# Designing a minibinder against an anti-sigma factor antagonist

This site on a betaproteobacterial anti-sigma factor antagonist poses a mixed chemical problem: its leucine, valine, methionine and isoleucine side chains favor burial, while neighboring arginines need water or polar partners. An 83-residue helical minibinder has to accommodate both.

Target sequence: MQLDITSFDDGPGVLVAIDGEHLDAGNAAAFKALIQPCLDQHALVVVDMSRLRFVDSSGLGAMLSCLRHMNNKQGQLMLFALSKPVRSLFELVRMHRIFAIYNDLSEAMASVSR

Starting binder sequence: SLAEIMLDIWERYLANPGGEDQALGEMEAVLDRLVDEFQREQTEEAERRLAEMIARYMLARANMGAPFEEFRRKVEGIAREYQ

Folding the sequences together gives this model.
């Protein structure tokens, strides 16, 4: 599991691309450790999900932990470019009700400027 | 406990032929209530309960048709993980 991390030029946010096809029991803890500094240091964390093809319940739990962290610090966590199978899983387990999910980076960034 | 709730739903499902949709619907209702709780409270406990229910719901869907004892062992394994 690796993360590609890029700061935005004109704001306090960070773009985090998940560099892997799986988020599951085998790497959920590593994912949480890798993203933790981003959650601690930025008011806006925008996550590129485009490479993910599979997420299990451990992966969903890790993402919930990230969301609670950001909500408790009054920050924002945004997800974009979920693949069809991953998006379907989010909807199946009601995660679409609590995560801010967008089709692409442009759509996510448009929501911030409002 | 969430394990007890899930086992009760599963037992009633097995007792009623064709009750799969009703059982899944009852589990989804629990899931929706835990989502509401998480949105309202943002606590470690609300997160843990929601994560636990997600894992149980996904397990239930993957094991529709399994014997009760087999499902019970898997559900109880999840509960220990989240204790």
């Amino acid at each position: 599991m690796q993360l590609d991390i890029t700061s935005f030029d004109d704001g306090p946010g960070v773009l985090v691309a998940i560099d892997g096809e799986h988020l599951d029991a085998g790497n959920a803890a590593a994912f949480k450790a890798l993203i933790q500094p981003c959650l601690d240091q930025h008011a806006l964390v925008v996550v590129d999900m485009s490479r993910l093809r599979f997420v299990d319940s451990s992966g969903l739990g890790a993402m919930l932990s990230c969301l609670r962290h950001m909500n408790n610090k009054q920050g924002q966590l945004m997800l974009f470019a979920l693949s069809k199978p991953v998006r379907s899983l989010f909807e199946l387990v009601r995660m679409h009700r609590i995560f801010a999910i967008y089709n692409d980076l442009s759509e996510a960034m448009a929501s911030v400027s409002r | 406990s969430l394990a007890e709730i899930m086992l009760d739903i599963w037992e009633r499902y097995l007792a009623n032929p064709g009750g799969e949709d009703q059982a899944l619907g009852e589990m989804e209702a629990v899931l929706d209530r835990l989502v509401d709780e998480f949105q309202r409270e943002q606590t470690e406990e609300a997160e843990r309960r929601l994560a636990e229910m997600i894992a149980r719901y996904m397990l239930a869907r993957a094991n529709m048709g399994a014997p009760f004892e087999e499902f019970r062992r898997k559900v109880e394994g999840i509960a220990r993980e989240y204790q």

Every structure and binding effect here is a computer prediction, not a measurement.

Initially, the binder's helix 2 runs past target Arg94 and Arg97, while helix 3 covers nonpolar residues including target Leu60, Leu64 and Val93. Each candidate makes replacements in the incumbent, the best binder so far, and is compared with it.

## Lys74Leu

Problem: What follows when leucine replaces Lys74 in binder helix 4?

Solution: Predicted binding is essentially unchanged. Neither side chain keeps contact with the target, so the starting design remains the incumbent.

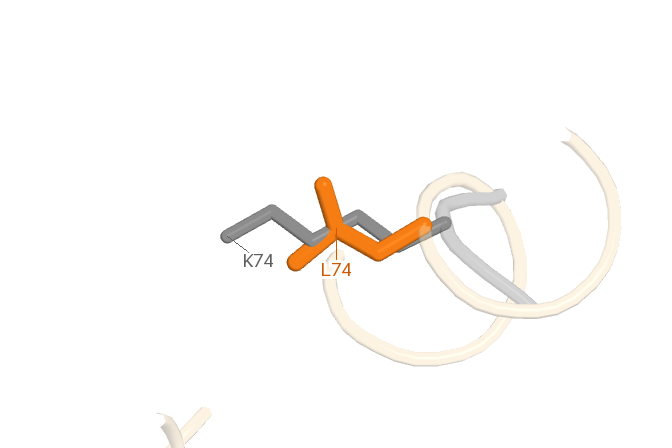
Lys74Leu has no target residue near enough to draw; close-ups show old side chains in gray, new ones in orange and target residues in blue. Only one of the repeated predictions is pictured each time, with dashes for its possible hydrogen bonds; the text goes by what most predictions agree on, which may be fewer bonds.

## Asp32Asn

Problem: Does removing the charge of Asp32, in binder helix 2, matter?

Solution: Little difference is expected, and the incumbent stays. Salt bridges to target Arg94 and Arg97 give way to a hydrogen bond with Arg97, and binder Gln39 loses its backbone bond to that arginine. Binder Glu28 and Asp36 still pair with these arginines, which may compensate.

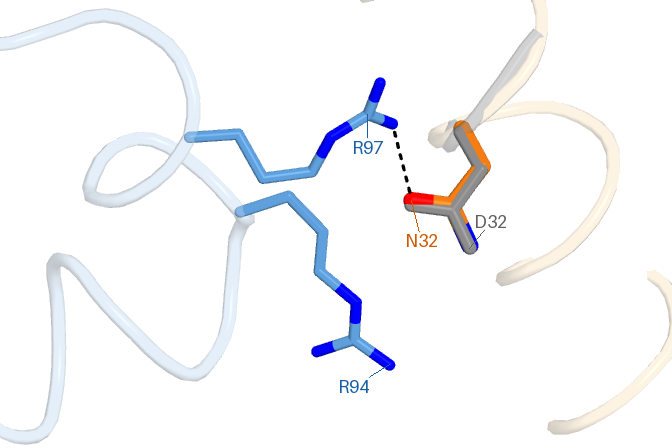
Asp32Asn beside target Arg94 and Arg97.

## Ile54Asp + Ala55Gln

Problem: How does binder helix 3 fare with aspartate at 54 and glutamine at 55?

Solution: The pair is expected to hurt greatly and is dropped. Ile54 originally nestles against target Leu60, Val93 and Met95, while Ala55 grazes target Ser57. The candidate cannot be placed reliably, so its contacts are unknown, but burying a carboxylate in that nonpolar patch would plausibly be costly.

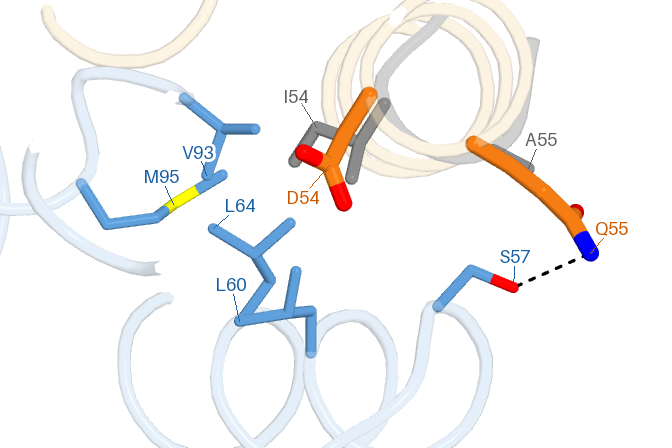
Ile54Asp + Ala55Gln with target Ser57, Leu60, Leu64, Val93 and Met95.

## Leu31Lys + Arg61Lys

Problem: What do lysines do at binder positions 31, in helix 2, and 61, in helix 3?

Solution: They are expected to hurt severely, so neither is kept. Leu31 rests against target Val93 and Arg94. Lys31 retains Val93 and hydrogen-bonds to the backbone of target Leu92, but brings positive charge near Arg94. Since Lys61 preserves the old Leu92 contact, repulsion at 31 is the likelier, though unisolated, cause.

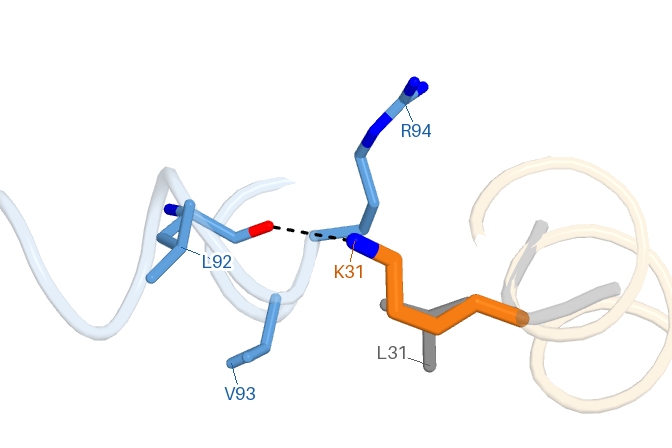
Leu31Lys near target Leu92, Val93 and Arg94.

## Met58Asn

Problem: What happens when Met58 in binder helix 3 becomes a shorter, polar asparagine?

Solution: The predicted effect is negligible, and the incumbent stands. Methionine touches target Asp56, Ser57, Leu89 and Val93, whereas asparagine hydrogen-bonds to Ser57. This partly polar spot apparently accepts either arrangement.

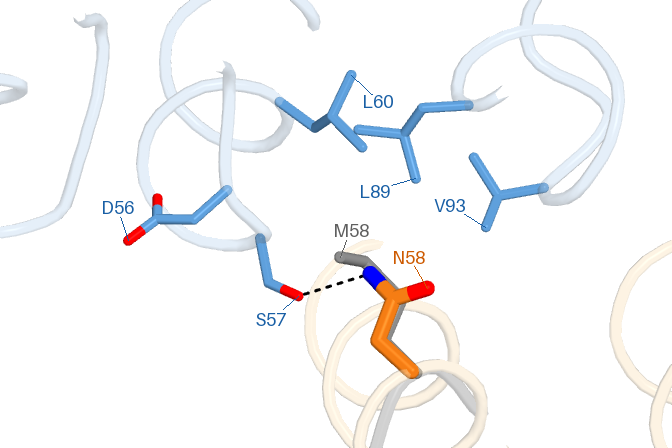
Met58Asn among target Asp56, Ser57, Leu60, Leu89 and Val93.

## Asp32Tyr + Met58Trp

Problem: How do aromatic rings fare at binder positions 32 and 58?

Solution: Together they are expected to hurt badly and are discarded. Tyr32 hydrogen-bonds to target Arg94 but forms no salt bridges, and Trp58 trades target Ser57 for Leu60. Binder Val35 and Asp36 both release target Arg97. Asparagine is tolerated at either position, so bulk may be disturbing the fit.

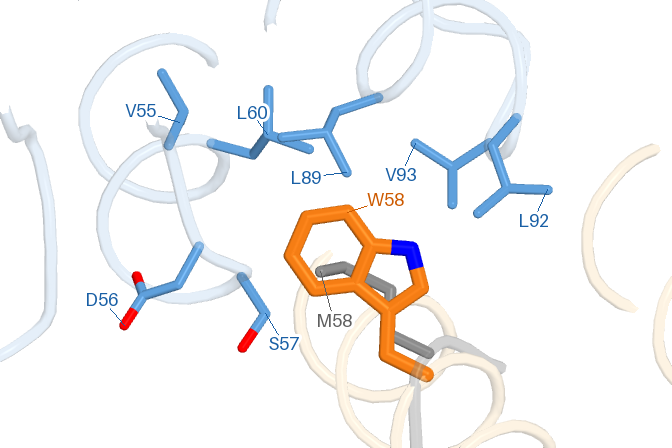
Met58Trp with target residues including Asp56, Leu60, Leu89 and Val93.

## Gly19Gln + Gln39Leu

Problem: What comes of glutamine at binder loop position 19 and leucine at 39 in helix 2?

Solution: The pair is expected neither to help nor to hurt, and is not adopted. Position 19 stays clear of the target. Leu39 keeps glutamine's contact with target Ile98 but cannot hydrogen-bond to the backbone of target Arg97, suggesting that this bond is dispensable.

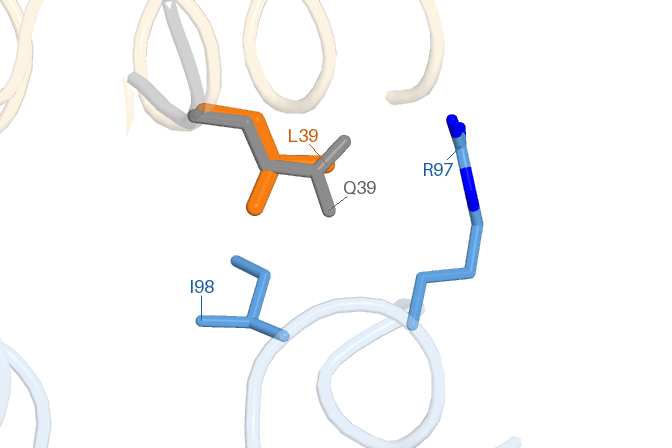
Gln39Leu beside target Arg97 and Ile98.

## Ala55His

Problem: What does histidine do in place of Ala55 in binder helix 3?

Solution: Computed binding holds level, leaving the incumbent in place. Histidine lies against target Ser57, which alanine only brushes, but the added contact brings no evident benefit.

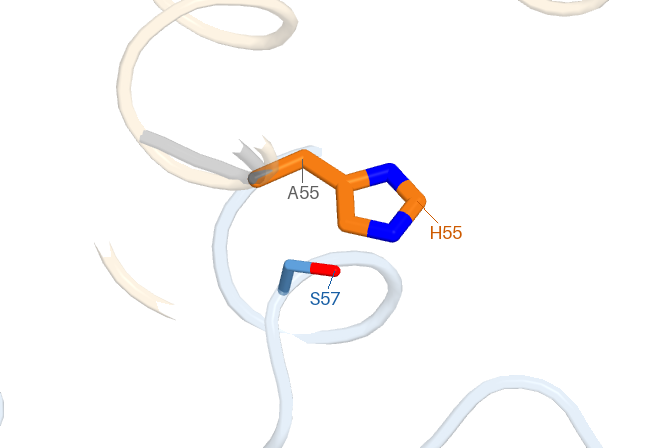
Ala55His next to target Ser57.

## Leu31Thr + Glu44Asp

Problem: How does the binder respond to threonine at 31 and aspartate at 44, in helix 3?

Solution: No appreciable change is expected, and neither is retained. Thr31 keeps target Arg94 but loses Val93. Asp44 forms a salt bridge with target Arg68, which glutamate scarcely reaches. Nearby hydrogen bonds also shift, and gains and losses may cancel.

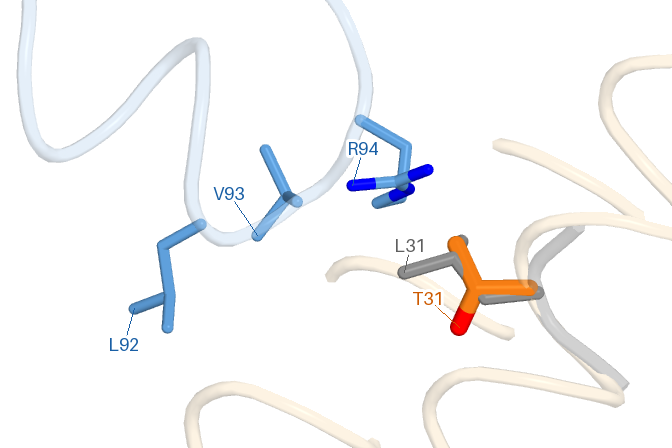
Leu31Thr near target Leu92, Val93 and Arg94.

## Asp36Leu + Tyr57Glu

Problem: What results from leucine at 36 in binder helix 2 and glutamate at 57 in helix 3?

Solution: This combination is expected to hurt and is set aside. Leu36 forfeits the salt bridge with target Arg97. Glu57 gives up tyrosine's contact with target Leu92 and only skims Val93. Either the lost charge pair or the lost nonpolar cover could be responsible.

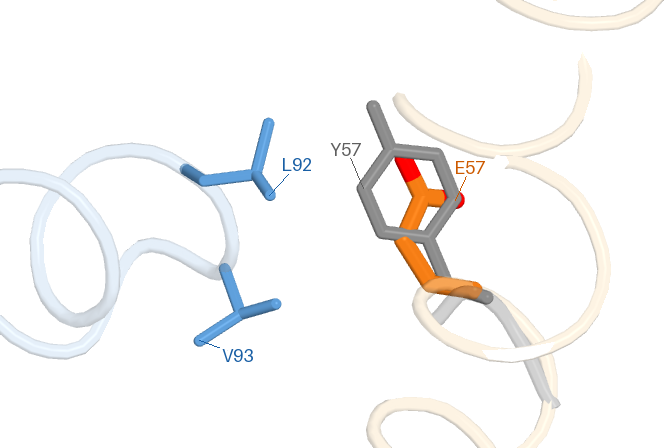
Tyr57Glu beside target Leu92 and Val93.

## Leu31Met + Arg61Trp

Problem: What is the effect of methionine at binder position 31 with tryptophan at 61?

Solution: The replacements are expected to hurt, so the incumbent stays. Met31 holds target Val93 but loses Arg94, while Trp61 abandons target Leu92. Arginine's flexible stem may suit that leucine better than a rigid ring, although the two effects cannot be separated.

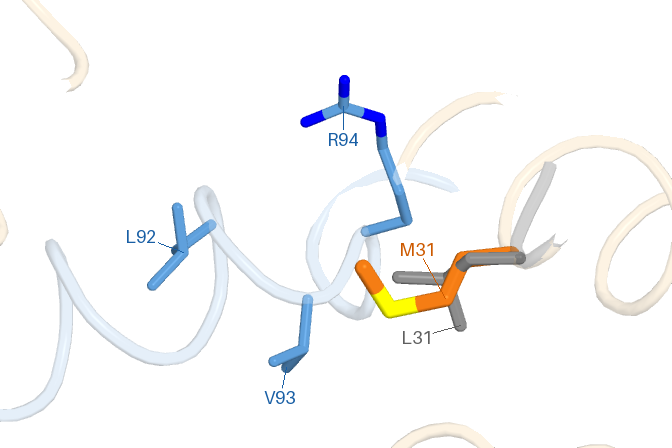
Leu31Met with target Leu92, Val93 and Arg94.

## Leu31Val

Problem: Does shortening binder Leu31 to valine matter?

Solution: It is expected to make little difference and is not kept. Like threonine, valine touches target Arg94 and loses Val93, so that nonpolar contact appears optional.

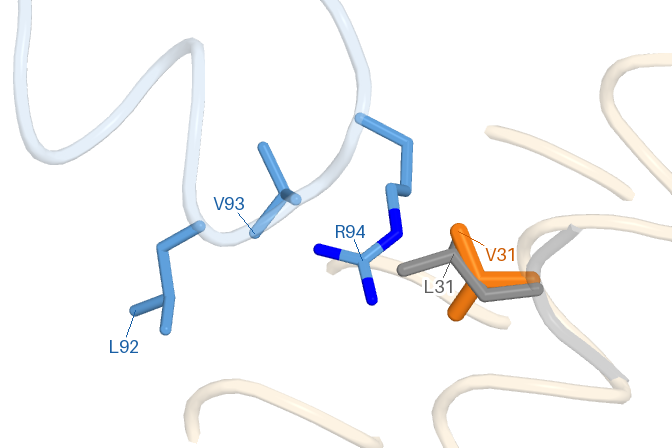
Leu31Val alongside target Leu92, Val93 and Arg94.

## Gln39Met + Glu47Asn

Problem: How do methionine at binder position 39 and asparagine at 47, in helix 3, perform?

Solution: They are expected to hurt and go no further. Met39 keeps only target Ile98, much as the tolerated leucine does. Asn47 hydrogen-bonds to the backbone of target Leu64 but loses glutamate's contact with Ser65 and salt bridge with Arg68, making 47 the stronger suspect.

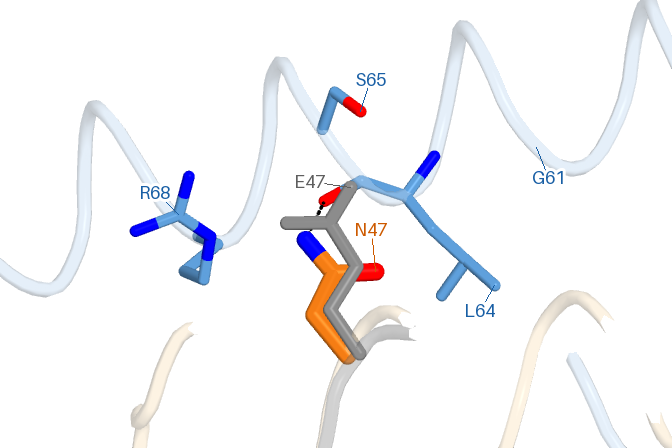
Glu47Asn among target Gly61, Leu64, Ser65 and Arg68.

## Arg33Ser + Gln42Thr

Problem: What follows from serine at 33 in binder helix 2 and threonine at loop position 42?

Solution: The pair is expected to help, and this candidate becomes the incumbent. Thr42 loses glutamine's hydrogen bond to target Asn71 but still touches it, keeps the backbone bond to Asn72 and gains contact with Arg68. Position 33 has no lasting target contact either way. A snugger loop or less positive charge facing an arginine-rich site could explain the gain.

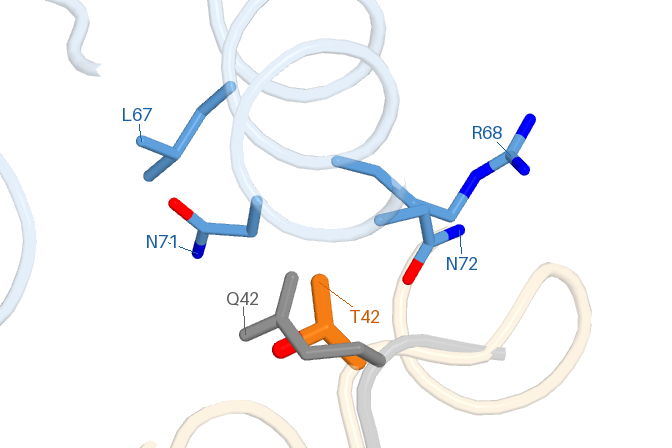
Gln42Thr with target Leu67, Arg68, Asn71 and Asn72.

## Arg56Leu

Problem: What does exchanging Arg56 for leucine in binder helix 3 do?

Solution: This replacement is expected to help and joins Ser33 and Thr42 in the new incumbent. Contacts offer no explanation, as neither residue engages the target. Reduced positive charge is one possibility, though Lys74Leu removes a charge without benefit.

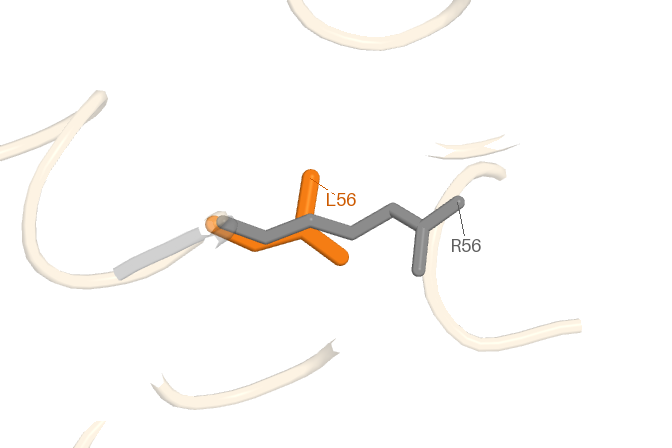
Arg56Leu, with no target residue near enough to draw.

## Phe38Val + Glu47Gln

Problem: How does the incumbent take valine at 38, in helix 2, and glutamine at 47?

Solution: These are expected to hurt substantially, and both are dropped. Phe38 spans target Leu64, Leu67, Arg68 and Ile98, whereas valine hardly reaches Ile98. Gln47 touches only Arg68, without a salt bridge. Lost packing and lost charge may both contribute.

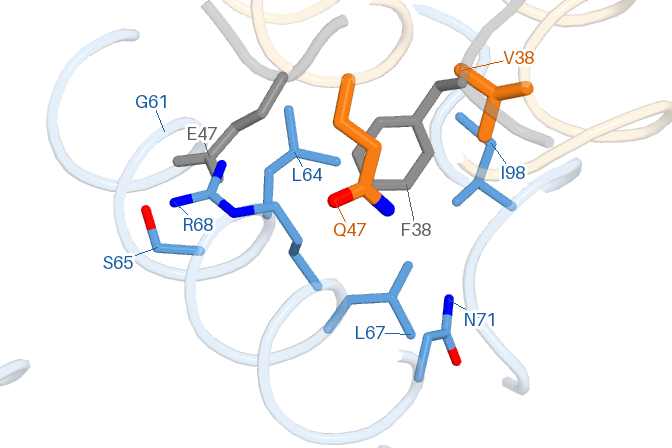
Phe38Val + Glu47Gln with target residues including Leu64, Leu67, Arg68 and Ile98.

## Glu44Asp + Ile54Trp

Problem: What happens with aspartate at binder position 44 and tryptophan at 54?

Solution: The pair is expected to hurt sharply, and the incumbent holds. Asp44 adds a salt bridge to target Arg68. Trp54 keeps isoleucine's partners, adds target Leu64 and Ile98, and hydrogen-bonds to the Val93 backbone, yet binder Phe38 loses target Leu67 and Arg68. Asp44 appears earlier in a neutral pair, so crowding by tryptophan seems likelier.

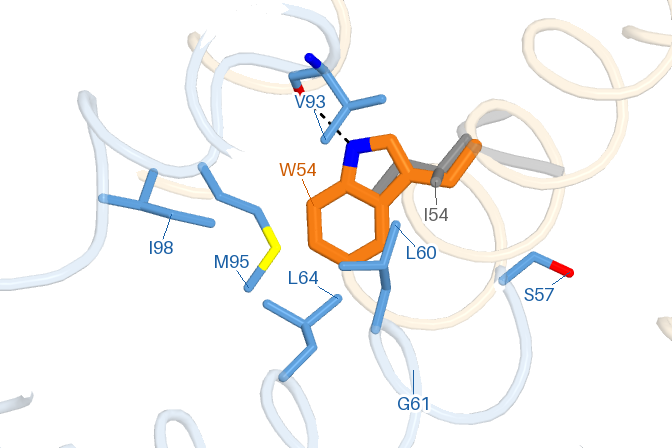
Ile54Trp among target residues including Leu60, Leu64, Val93, Met95 and Ile98.

## Phe38Leu + Glu47Met

Problem: How do leucine at binder position 38 and methionine at 47 compare with the incumbent's residues?

Solution: They are expected to hurt and are not adopted. Leu38 retains only target Ile98. Met47 lies against target Leu64, Leu67 and Arg68, perhaps filling some vacated space, but cannot form glutamate's salt bridge.

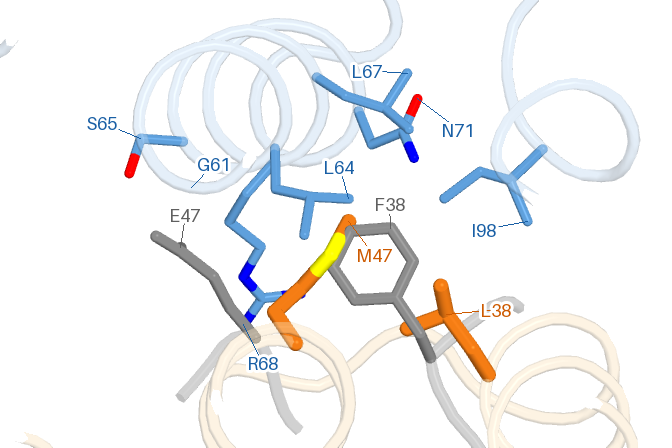
Phe38Leu + Glu47Met with target residues including Leu64, Leu67, Arg68 and Ile98.

## Leu31Val + Phe38Tyr

Problem: What results from valine at binder position 31 with tyrosine at 38?

Solution: This candidate is expected to hurt binding and is set aside. Val31 again loses target Val93. Tyr38 keeps target Leu67 and Ile98 and hydrogen-bonds to the Arg68 backbone, but loses packing with Leu64 and Arg68; binder Ile54 also leaves target Leu60. Valine alone is neutral in the starting design, which points to the added hydroxyl displacing the ring.

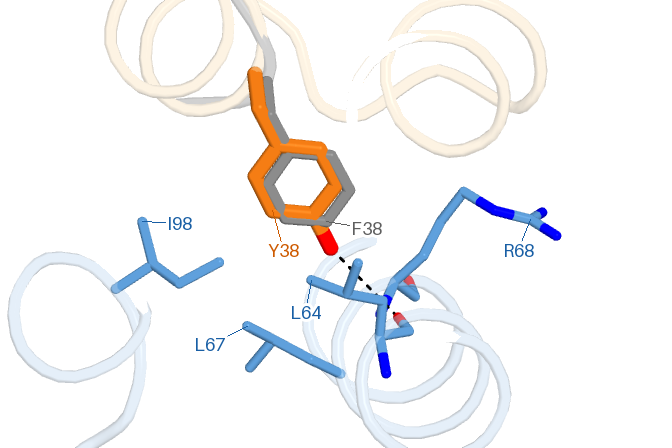
Phe38Tyr beside target Leu64, Leu67, Arg68 and Ile98.

## What this target wants from a binder

The best design carries Arg33Ser + Gln42Thr + Arg56Leu and is expected to bind far better than the start, with a confidently modelled interface.

Final binder sequence: SLAEIMLDIWERYLANPGGEDQALGEMEAVLDSLVDEFQRETTEEAERRLAEMIALYMLARANMGAPFEEFRRKVEGIAREYQ

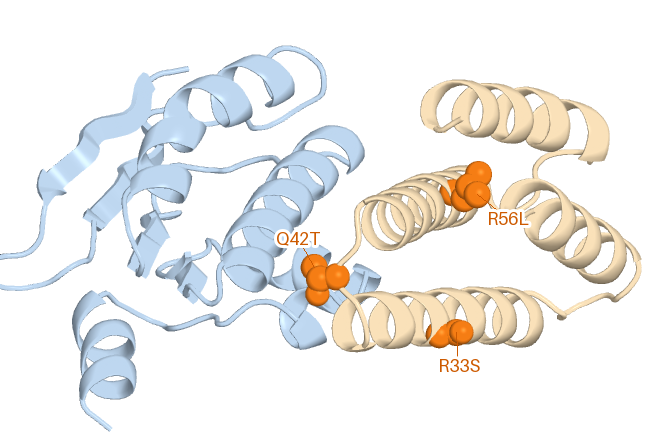
The final complex, with the target pale blue, the binder pale orange and side chains that differ from the start as orange spheres.

The predictions favor a closely fitted nonpolar center: phenylalanine at binder position 38 against target Leu64, Leu67 and Ile98, and isoleucine at 54 against target Leu60, Val93 and Met95. Binder Leu50 adds packing between them, while Tyr57 and Arg61 cover target Leu92.

Around this center, they favor acids facing arginines, notably binder Glu47 with target Arg68 and binder Asp36 with target Arg97, although the charge at binder position 32 is dispensable. They also favor threonine at binder position 42 together with serine at 33, and leucine at 56. Binder positions 31, 39, 55 and 58 tolerate some variation.

The predictions disfavor positive charge at binder position 31, an acid or bulky ring at 54, smaller or hydroxylated side chains at 38, a neutral residue at 47, and aromatic rings at 32 and 58 together. These warnings come from paired replacements, so individual blame remains an inference.